The target is a class I SAM-dependent methyltransferase from Bradyrhizobium.

Target sequence: MLTLPTVKVPFTPIDWRGLPRRFIKPNELETLVLLLNGLHATKVAEFGCNEGRTSYLIMQNVPTLVHYIGVDVPPNYQPACAVQRGDMTTAPGRYANADARFTLMLREKGTCDLSATDFGTCDAVFIDGDHSRPVVEYDTALARQIVRSGGLVIWHDYHDLGTVDVRDVLHEQRDAGHDIRHVEGTWLAYEVMP

Starting nanobody, numbered sequentially along the chain: EVQLVESGGGLVQPGGSLRLSCAASDYISSTYTIGWYRQAPGKGREFVAAIILGISTKYADSVKGRFTISRDNSKNTVYLQMNSLRAEDTAVYYCAAFRILPGIGWYWGQGTQVTVSS

This is the structural model for those sequences.
């Protein structure tokens, strides 16, 4: 059961650059672009960038970006959630690597090998990496350290299919007093940093 | 739902100053980004300055050091102080707000003309 308070979002089309849709959920990338443009974001980090398709499309649709950091793991990494084991890539960041604004950070344990000083201050963080509880908890704490006051922490895979731990972690964070909102009709949730 | 009304535009000499105001119909809180955008004839709309979610400010490079955005919460009004005006600052200036809570959305004013000419 999804119990975070919801927000509605208008559909705002983006330029897909001739790429076909790869994600099943409508309105997710469009919402990310809308939020980042609403912040006039200049620096963003993505925890779990995979081949960099989302990174690339965000950079093409958010013209204020100066620096986009994608974090991922090498192909030999084994996700704890079985549903994610088929999602590993041999070409991390490949869609985004040609953009001078993009920095790929590959680490054996991804974000868990990084700390706040590796990023500096960001306007937003998009959490979409390993969906197991220890990693989601680490990523949440790390994102809160690096996102400026008035910036956004954004999570993907907020759903109740029982295949990942994101829902339970976010419900615990809400119960601890964090104002996390679910974007209606998507698997996105976000928090405005105080 | 949020109405924005700009005022303060007009004709001004190069090197002069002008102050734009944007009055909002509802309380502008930390759940809004509010700022100024401009459109010169034959060009696209461009970002000028904004207060991001009530906390930080951002400026386009072309206006940095000359323009200042500010807010008076008691009047629910956002200002753009424009100093050292140049001919290339001639445009229609729009106030716009981006709301992130309780629903995500953009709201735009009708615009006010700023003309910089000798």
């Amino acid at each position: 059961m999804l119990t975070l308070p919801t927000v509605k979002v208008p559909f705002t089309p983006i330029d897909w650059r001739g790429l076909p849709r790869r994600f099943i959920k409508p309105n997710e990338l469009e919402t990310l672009v809308l939020l980042l443009n609403g912040l006039h974001a200049t620096k963003v980090a993505e925890f779990g960038c995979n081949e960099g398709r989302t990174s690339y499309l965000i950079m093409q649709n958010v013209p204020t970006l100066v620096h986009y950091i994608g974090v991922d793991v090498p192909p030999n990494y084994q996700p704890a959630c079985a549903v994610q084991r088929g999602d590993m890539t041999t070409a991390p960041g490949r869609y985004a690597n040609a953009d001078a604004r993009f920095t790929l950070m590959l680490r054996e344990k991804g974000t868990c090998d990084l700390s706040a000083t590796d990023f500096g201050t960001c306007d937003a963080v998009f959490i979409d990496g390993d969906h197991s509880r220890p990693v989601v908890e680490y990523d949440t704490a790390l994102a809160r350290q690096i996102v400026r006051s008035g910036g956004l922490v954004i999570w993907h895979d907020y759903h109740d299919l029982g295949t990942v731990d994101v829902r339970d972690v976010l419900h615990e964070q809400r119960d601890a007093g964090h104002d996390i909102r679910h974007v209606e009709g998507t698997w996105l949730a976000y928090e405005v940093m105080p | 739902e949020v109405q924005l009304v700009e005022s303060g535009g007009g004709l001004v000499q190069p090197g002069g100053s002008l102050r734009l105001s944007c009055a909002a119909s509802d309380y502008i809180s930390s759940t809004y980004t509010i700022g100024w955008y401009r459109q010169a004839p034959g060009k696209g709309r461009e970002f000028v300055a904004a207060i991001i979610l009530g906390i930080s400010t951002k400026y386009a490079d072309s206006v940095k050091g000359r323009f200042t955005i500010s807010r008076d919460n008691s009047k629910n009004t956002v200002y753009l102080q424009m100093n050292s005006l140049r001919a290339e600052d001639t445009a229609v200036y729009y106030c716009a707000a981006f709301r992130i809570l309780p629903g995500i959305g953009w709201y735009w004013g009708q615009g006010t003309q700023v003309t910089v000419s000798s």

All structures and binding effects described here are computed, not measured.

## Design 1: Ile104 to Lys

Mutating the binder's Ile104 to Lys causes a large decrease in predicted affinity. In the parent sequence, the best design so far, this CDR3 residue rests against the target's Val7, Val9, Leu34, Leu35 and Tyr190, and its backbone hydrogen-bonds to that of Lys8. The mutant cannot be placed reliably on the target, probably because a charge is costly in such nonpolar surroundings. Ile104 stays.

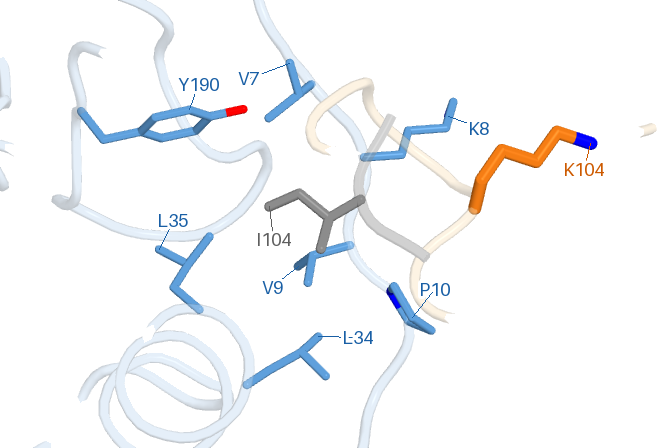
Ile104 to Lys, overlaid on the parent's pose near target Val7, Val9, Leu34, Leu35 and Tyr190, with the old side chain gray, the new one orange and the target blue. These views use one predicted model apiece and draw its polar contacts as dashes; the text counts only contacts that most of the models share.

## Design 2: Phe98 to Tyr, Ile104 to Leu

This pair of CDR3 mutations is predicted to bind far more weakly and is discarded. The parent's Phe98 lies against Leu34, Leu35 and Gly38 of a target helix. Tyr adds a hydroxyl there, while Leu moves the branch point of side chain 104. No dependable binding mode emerges, and either change could be responsible.

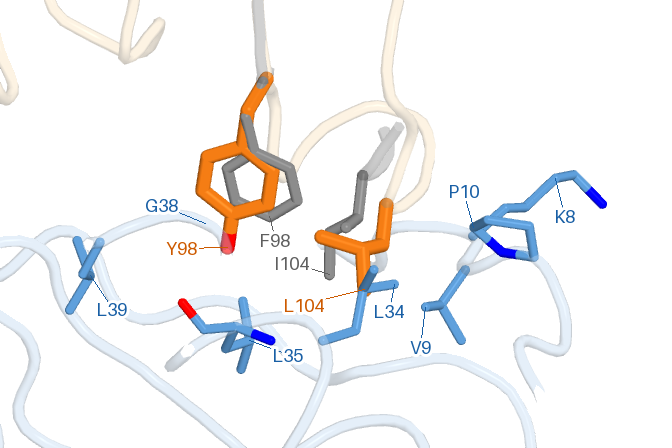
Phe98 to Tyr and Ile104 to Leu, overlaid on the parent's pose near target Val9, Leu34, Leu35 and Gly38.

## Design 3: Ile104 to Ser

With Ser at binder position 104, the design ranks much lower, so the parent sequence stands. Its position on the target is uncertain. Ser is uncharged but small and polar, which suggests that the site needs nonpolar bulk as well as neutrality.

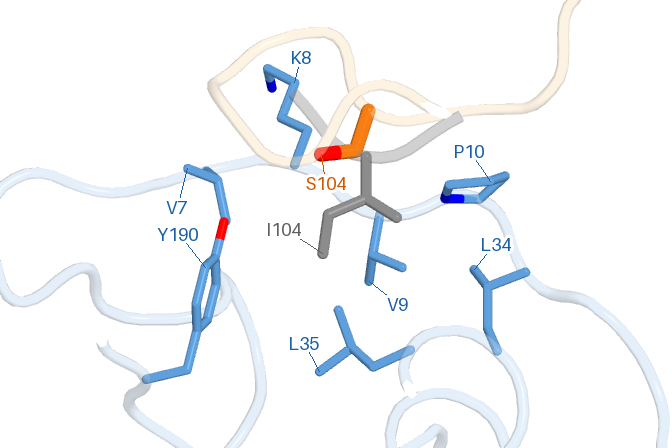
Ile104 to Ser, overlaid on the parent's pose near target Val7, Val9, Leu35 and Tyr190.

## Design 4: Ile55 to Trp, Gly103 to Asn

Together these mutations are predicted to stabilize the complex, and both enter the parent sequence. In CDR3, Gly103 only grazes the target's Val7 and Lys8, whereas Asn lies against Lys8 and hydrogen-bonds to its backbone. In CDR2, Trp55 gives up Ile's contact with target Ser149 and finds no lasting replacement.

Elsewhere, the binder's Tyr32 gains contact with target Leu39 and Gly150, including a hydrogen bond to the Gly150 backbone. Binder Lys58 loses its salt bridge to Asp123, and binder Leu101 leaves Tyr190. The Asn hydrogen bond is a plausible benefit, but neither mutation is tested alone.

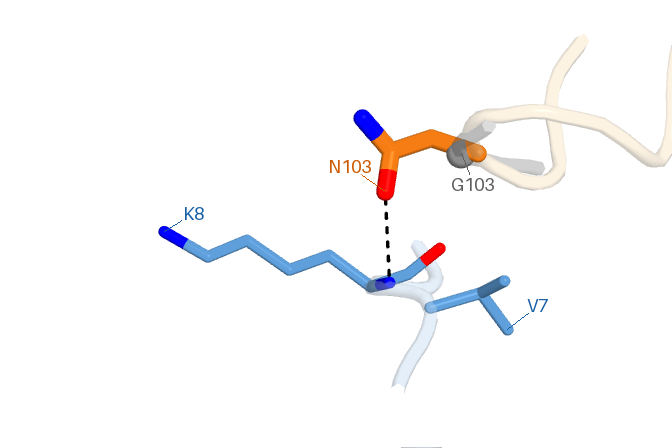
Gly103 to Asn beside target Val7 and Lys8.

## Design 5: Thr33 to Ser

Predicted affinity decreases when CDR1 residue Thr33 becomes Ser, and Thr is retained. Both hydrogen-bond to the backbone of target Gly38. However, binder Tyr32 loses contact with target Leu152, and binder Ile52 with Leu39. Thr's methyl group may help to position these neighbors.

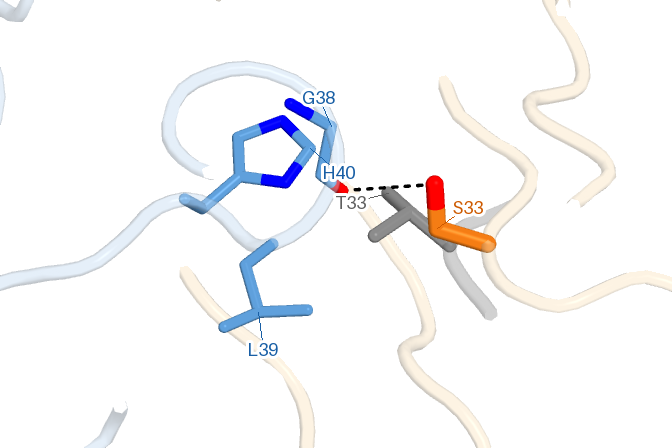
Thr33 to Ser near target Gly38, Leu39 and His40.

## Design 6: Thr33 to His, Ile52 to Leu

This combination is expected to reduce affinity and is not kept. His33 preserves the hydrogen bond to target Gly38, but Leu52 in CDR2 only brushes Leu39 and His40, against which Ile sits closely. Binder Lys58 gains contact with His40. Looser packing at position 52 may explain the result, although His could also fit poorly.

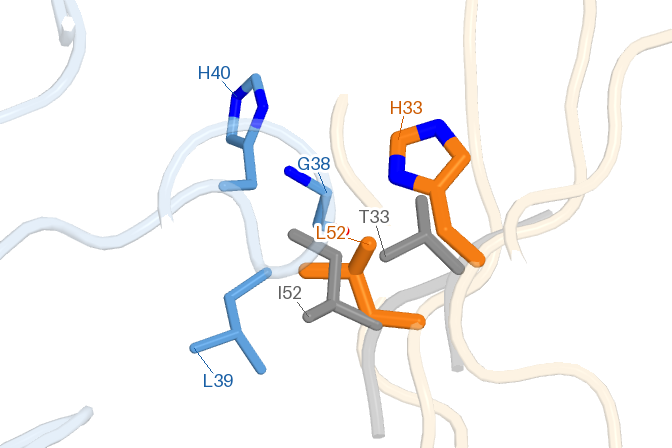
Thr33 to His and Ile52 to Leu near target Gly38, Leu39 and His40.

## Design 7: Tyr32 to Phe, Ile52 to Tyr

The double mutant ranks far below the parent sequence, which remains in place. No reliable complex is obtained. Phe32 lacks the hydroxyl of Tyr, a residue that hydrogen-bonds to the target's Gly150 backbone, while Tyr52 may crowd Leu39 and His40. Their effects cannot be separated.

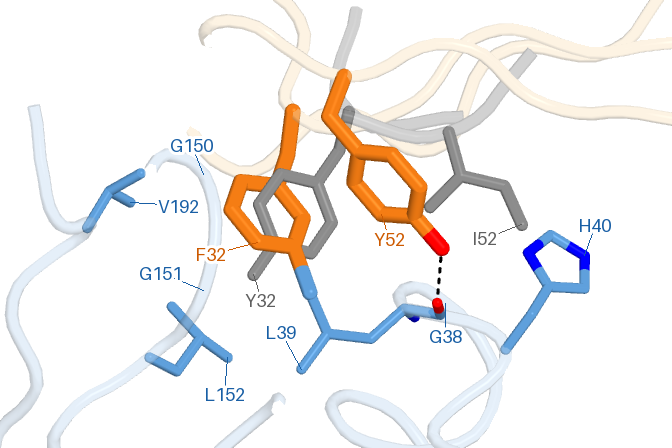
Tyr32 to Phe and Ile52 to Tyr near target Leu39, His40, Gly150 and Leu152.

## Design 8: Ile104 to Arg

Arg at binder position 104 is predicted to destabilize the complex severely, so Ile remains. As with Lys, the binding mode is unresolved. A long, charged side chain seems ill suited to the target's cluster of valines and leucines.

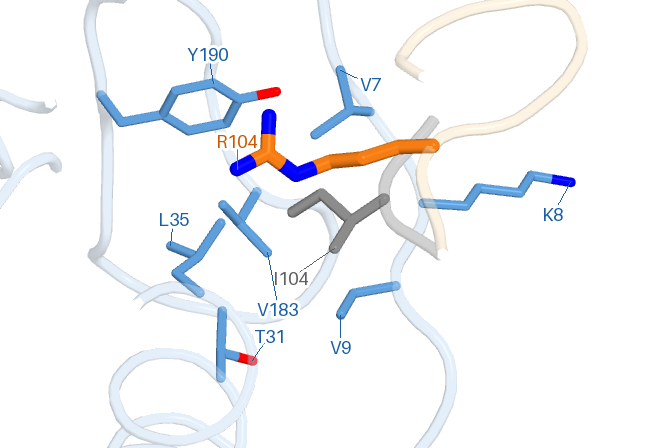
Ile104 to Arg, overlaid on the parent's pose near target Val7, Val9, Leu35 and Tyr190.

## Design 9: Leu53 to Phe, Lys58 to Arg

With these CDR2 mutations the nanobody is predicted to bind more tightly, and it becomes the parent sequence. Phe53 keeps Leu's contacts with target Leu39, Arg148 and Gly150 and extends to Asp123 and Gly151. A flat ring can lie close to glycines, whose backbone no side chain shields.

Lys58 has only glancing contact with target His40, Thr42 and Thr64, whereas Arg rests on His40 and hydrogen-bonds to its backbone. Binder Ile52 loses contact with Leu39. Either mutation, or both, may supply the gain.

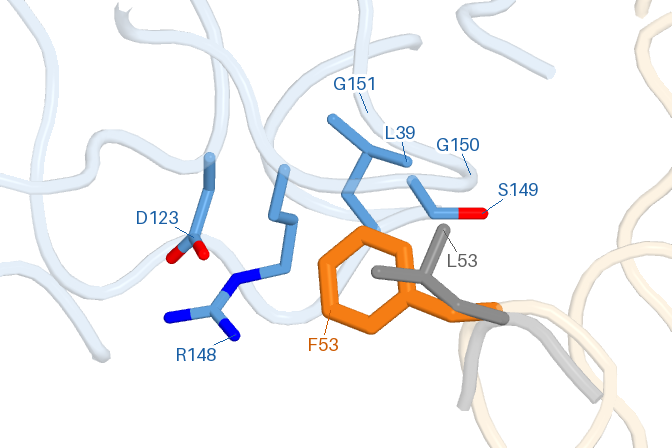
Leu53 to Phe near target Leu39, Asp123, Arg148, Gly150 and Gly151.

## Design 10: Arg58 to Leu, Leu101 to Glu

These mutations are expected to reduce affinity, and neither is carried forward. Leu58 still touches target His40 but cannot make Arg's hydrogen bond. In CDR3, Glu101 replaces packing against target Arg181 with a salt bridge. Binder Phe53 also loses contact with Asp123, and binder Asn103 its packing on Lys8. The salt bridge apparently does not offset these losses, perhaps because charged groups give up favorable contacts with water to pair.

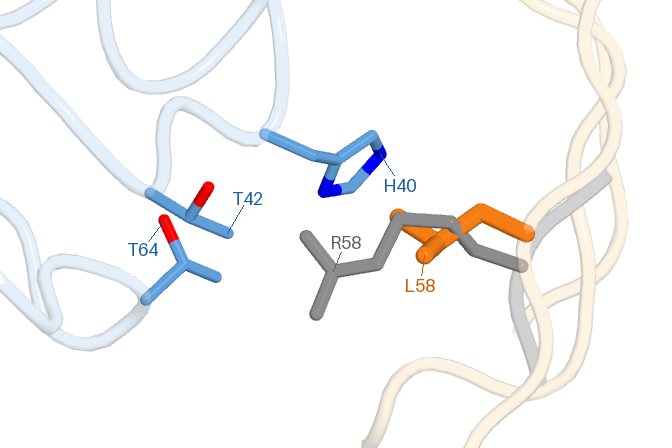
Arg58 to Leu near target His40, Thr42 and Thr64.

## Design 11: Trp55 to Gly, Ile100 to Leu

The design ranks lower, leaving the parent sequence unchanged. Neither Trp55 nor Gly55 holds a steady contact with the target. Like Ile, Leu100 in CDR3 lies on target Tyr190 and Val192 and makes a backbone hydrogen bond to Tyr190.

The differences appear in CDR2: Ile52 leaves target His40, Phe53 leaves Leu39 and Asp123, and Arg58 pairs with Asp123 but approaches the like charge of Arg148. Gly may loosen this loop, although an effect of Leu100 cannot be excluded.

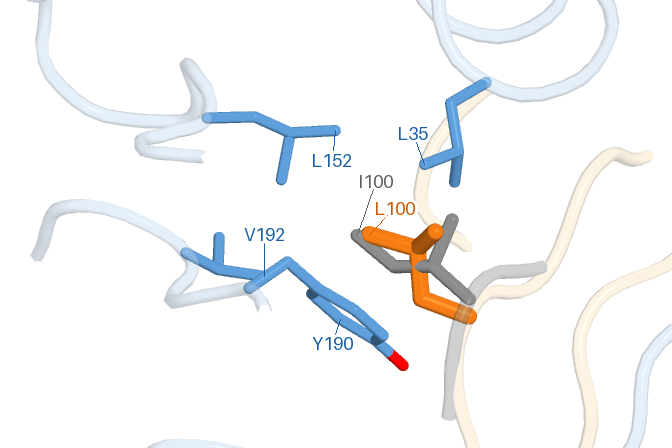
Ile100 to Leu near target Leu35, Leu152, Tyr190 and Val192.

## Design 12: Ile104 to Gln

Predicted affinity decreases sharply with Gln at binder position 104, and the mutation is dropped. No trustworthy pose is found. Gln is neutral and closer to Ile in size than Ser is, so its polar amide is a likely liability beside target Val9, Leu34 and Leu35.

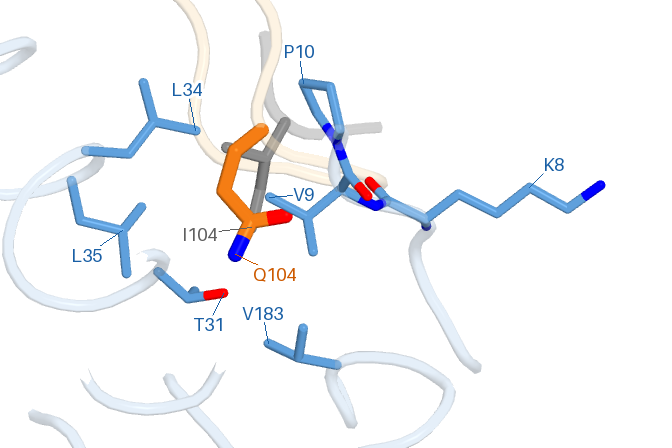
Ile104 to Gln, overlaid on the parent's pose near target Val9, Leu34 and Leu35.

## Design 13: Phe98 to Val

The Val98 mutant is predicted to bind much more weakly, so the binder keeps Phe. The model cannot settle on a binding mode. Val is nonpolar but probably too short to cover target Leu34, Leu35 and Gly38 as the ring does.

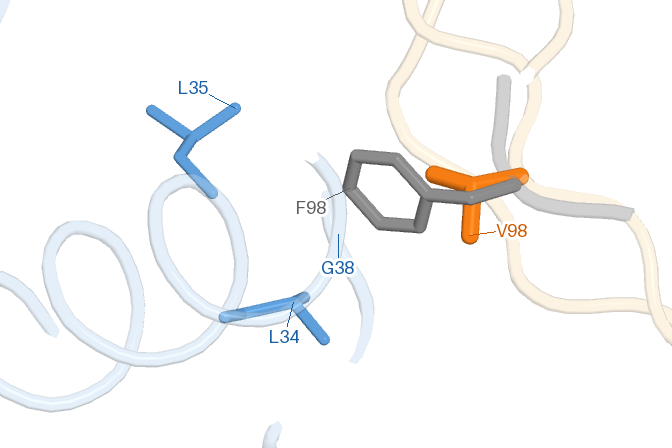
Phe98 to Val, overlaid on the parent's pose near target Leu34, Leu35 and Gly38.

## Design 14: Ile52 to Val

Shortening binder Ile52 to Val leaves predicted affinity about the same, and the parent sequence is kept. Val maintains contact with target His40, although binder Arg58 no longer packs against that residue. Val shares Ile's branching next to the backbone, which may be enough here.

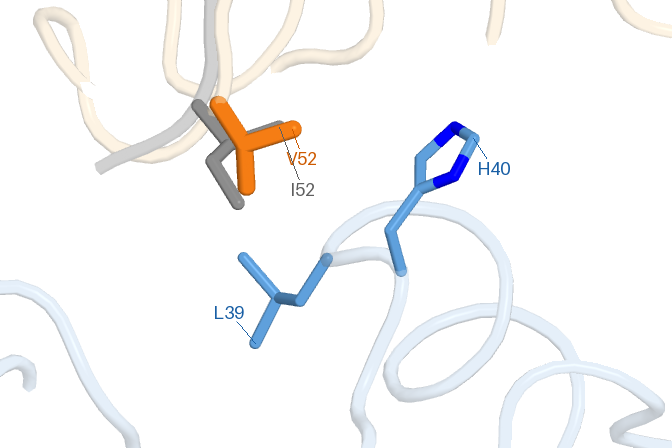
Ile52 to Val beside target Leu39 and His40.

## Design 15: Phe53 to Asn, Asn103 to Tyr

This pair is predicted to destabilize the complex greatly and is set aside. Of the target surface covered by Phe53, Asn retains only a faint contact with Gly150. Tyr103 lies against target Lys8 but loses the hydrogen bond to its backbone, and binder Arg58 moves near the like-charged Arg148. Losses in both loops may contribute.

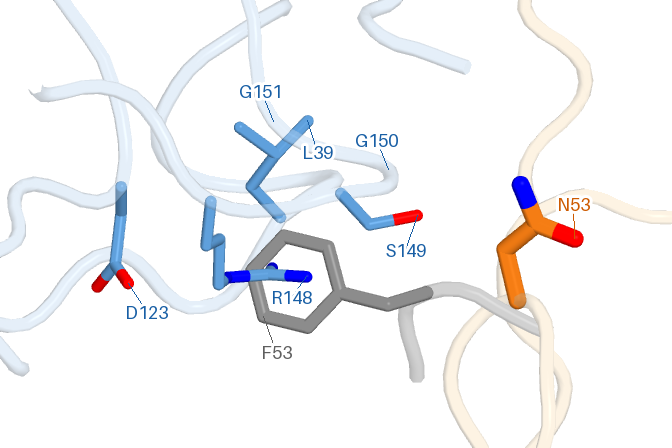
Phe53 to Asn near target Leu39, Asp123, Arg148, Gly150 and Gly151.

## Design 16: Ile104 to Ser

In the current parent sequence, Ser104 again ranks far lower and is not adopted. The binder's placement is once more uncertain, suggesting that the mutations acquired since Design 3 cannot replace Ile's nonpolar contacts.

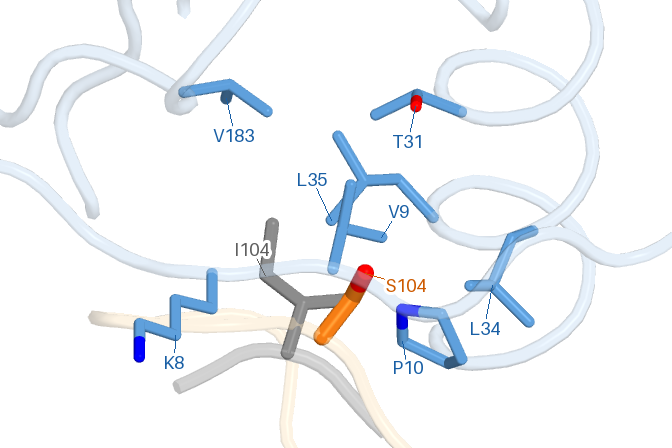
Ile104 to Ser, overlaid on the parent's pose near target Val9, Leu34 and Leu35.

## Design 17: Ile100 to Met

Met at binder position 100 ranks about level with Ile, which stays. It preserves the contacts with target Tyr190 and Val192, including the backbone hydrogen bond, and also reaches Leu35, Leu39 and Leu152. The broader contact brings no clear gain, perhaps because ordering a flexible side chain has a cost.

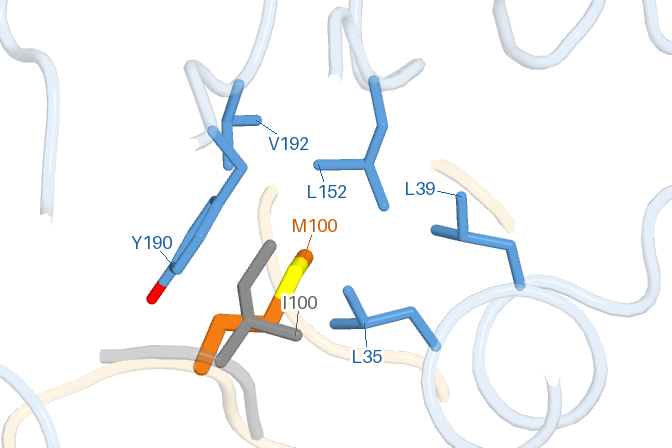
Ile100 to Met among target Leu35, Leu39, Leu152, Tyr190 and Val192.

## Design 18: Tyr32 to Leu

Changing binder Tyr32 to Leu is expected to enhance affinity, and the mutation is kept. Tyr touches target Leu39 and Gly150 and hydrogen-bonds to the Gly150 backbone. Leu gives up Gly150 but lies against Leu39 and Val192. A compact nonpolar fit appears to be worth more here than the hydrogen bond.

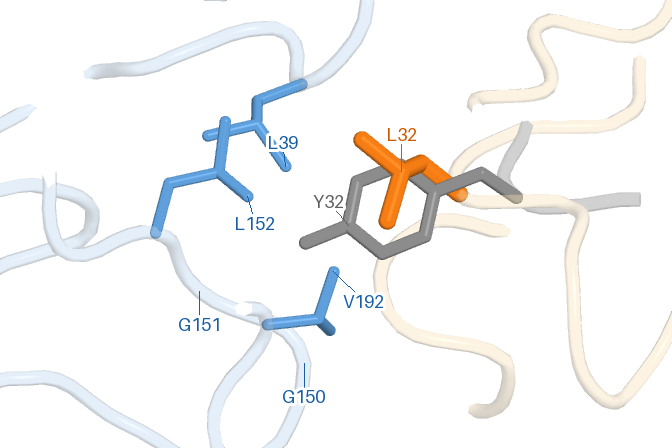
Tyr32 to Leu near target Leu39, Gly150 and Val192.

## What the predictions favor

Design 18 is the best overall. It has a confidently modelled interface and is predicted to bind far more tightly than the starting nanobody. It carries Tyr32 to Leu, Leu53 to Phe, Ile55 to Trp, Lys58 to Arg and Gly103 to Asn.

Final sequence: EVQLVESGGGLVQPGGSLRLSCAASDYISSTLTIGWYRQAPGKGREFVAAIIFGWSTRYADSVKGRFTISRDNSKNTVYLQMNSLRAEDTAVYYCAAFRILPNIGWYWGQGTQVTVSS

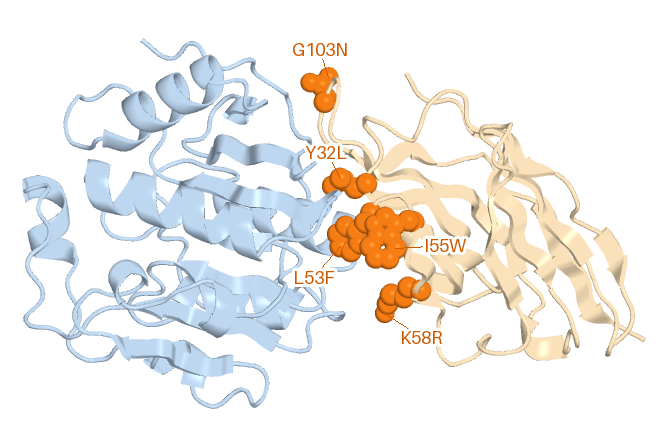
The final complex, with the target pale blue, the binder pale orange and side chains that differ from the start as orange spheres.

The predictions favor a nonpolar core against the target's Leu34 to Leu39 helical segment and its surroundings. Binder position 104 calls for Ile and position 98 for the Phe ring. Position 100 accepts Ile or Met against target Tyr190 and Val192, and Leu suits position 32, between target Leu39 and Val192.

Around this core, they favor Thr33 against the target's Gly38 backbone and Ile or Val at binder position 52 beside His40. Phe53 over the target's glycines, Arg58 at His40 and Asn103 at Lys8 also belong to the preferred design, although each arrives in a paired mutation, as does Trp55, which has no steady target contact.

Above all, the predictions argue against polar or charged residues at binder position 104 and against shrinking Phe98 to Val. They also caution against trading established contacts for a salt bridge, or assuming that broader contact will increase predicted affinity.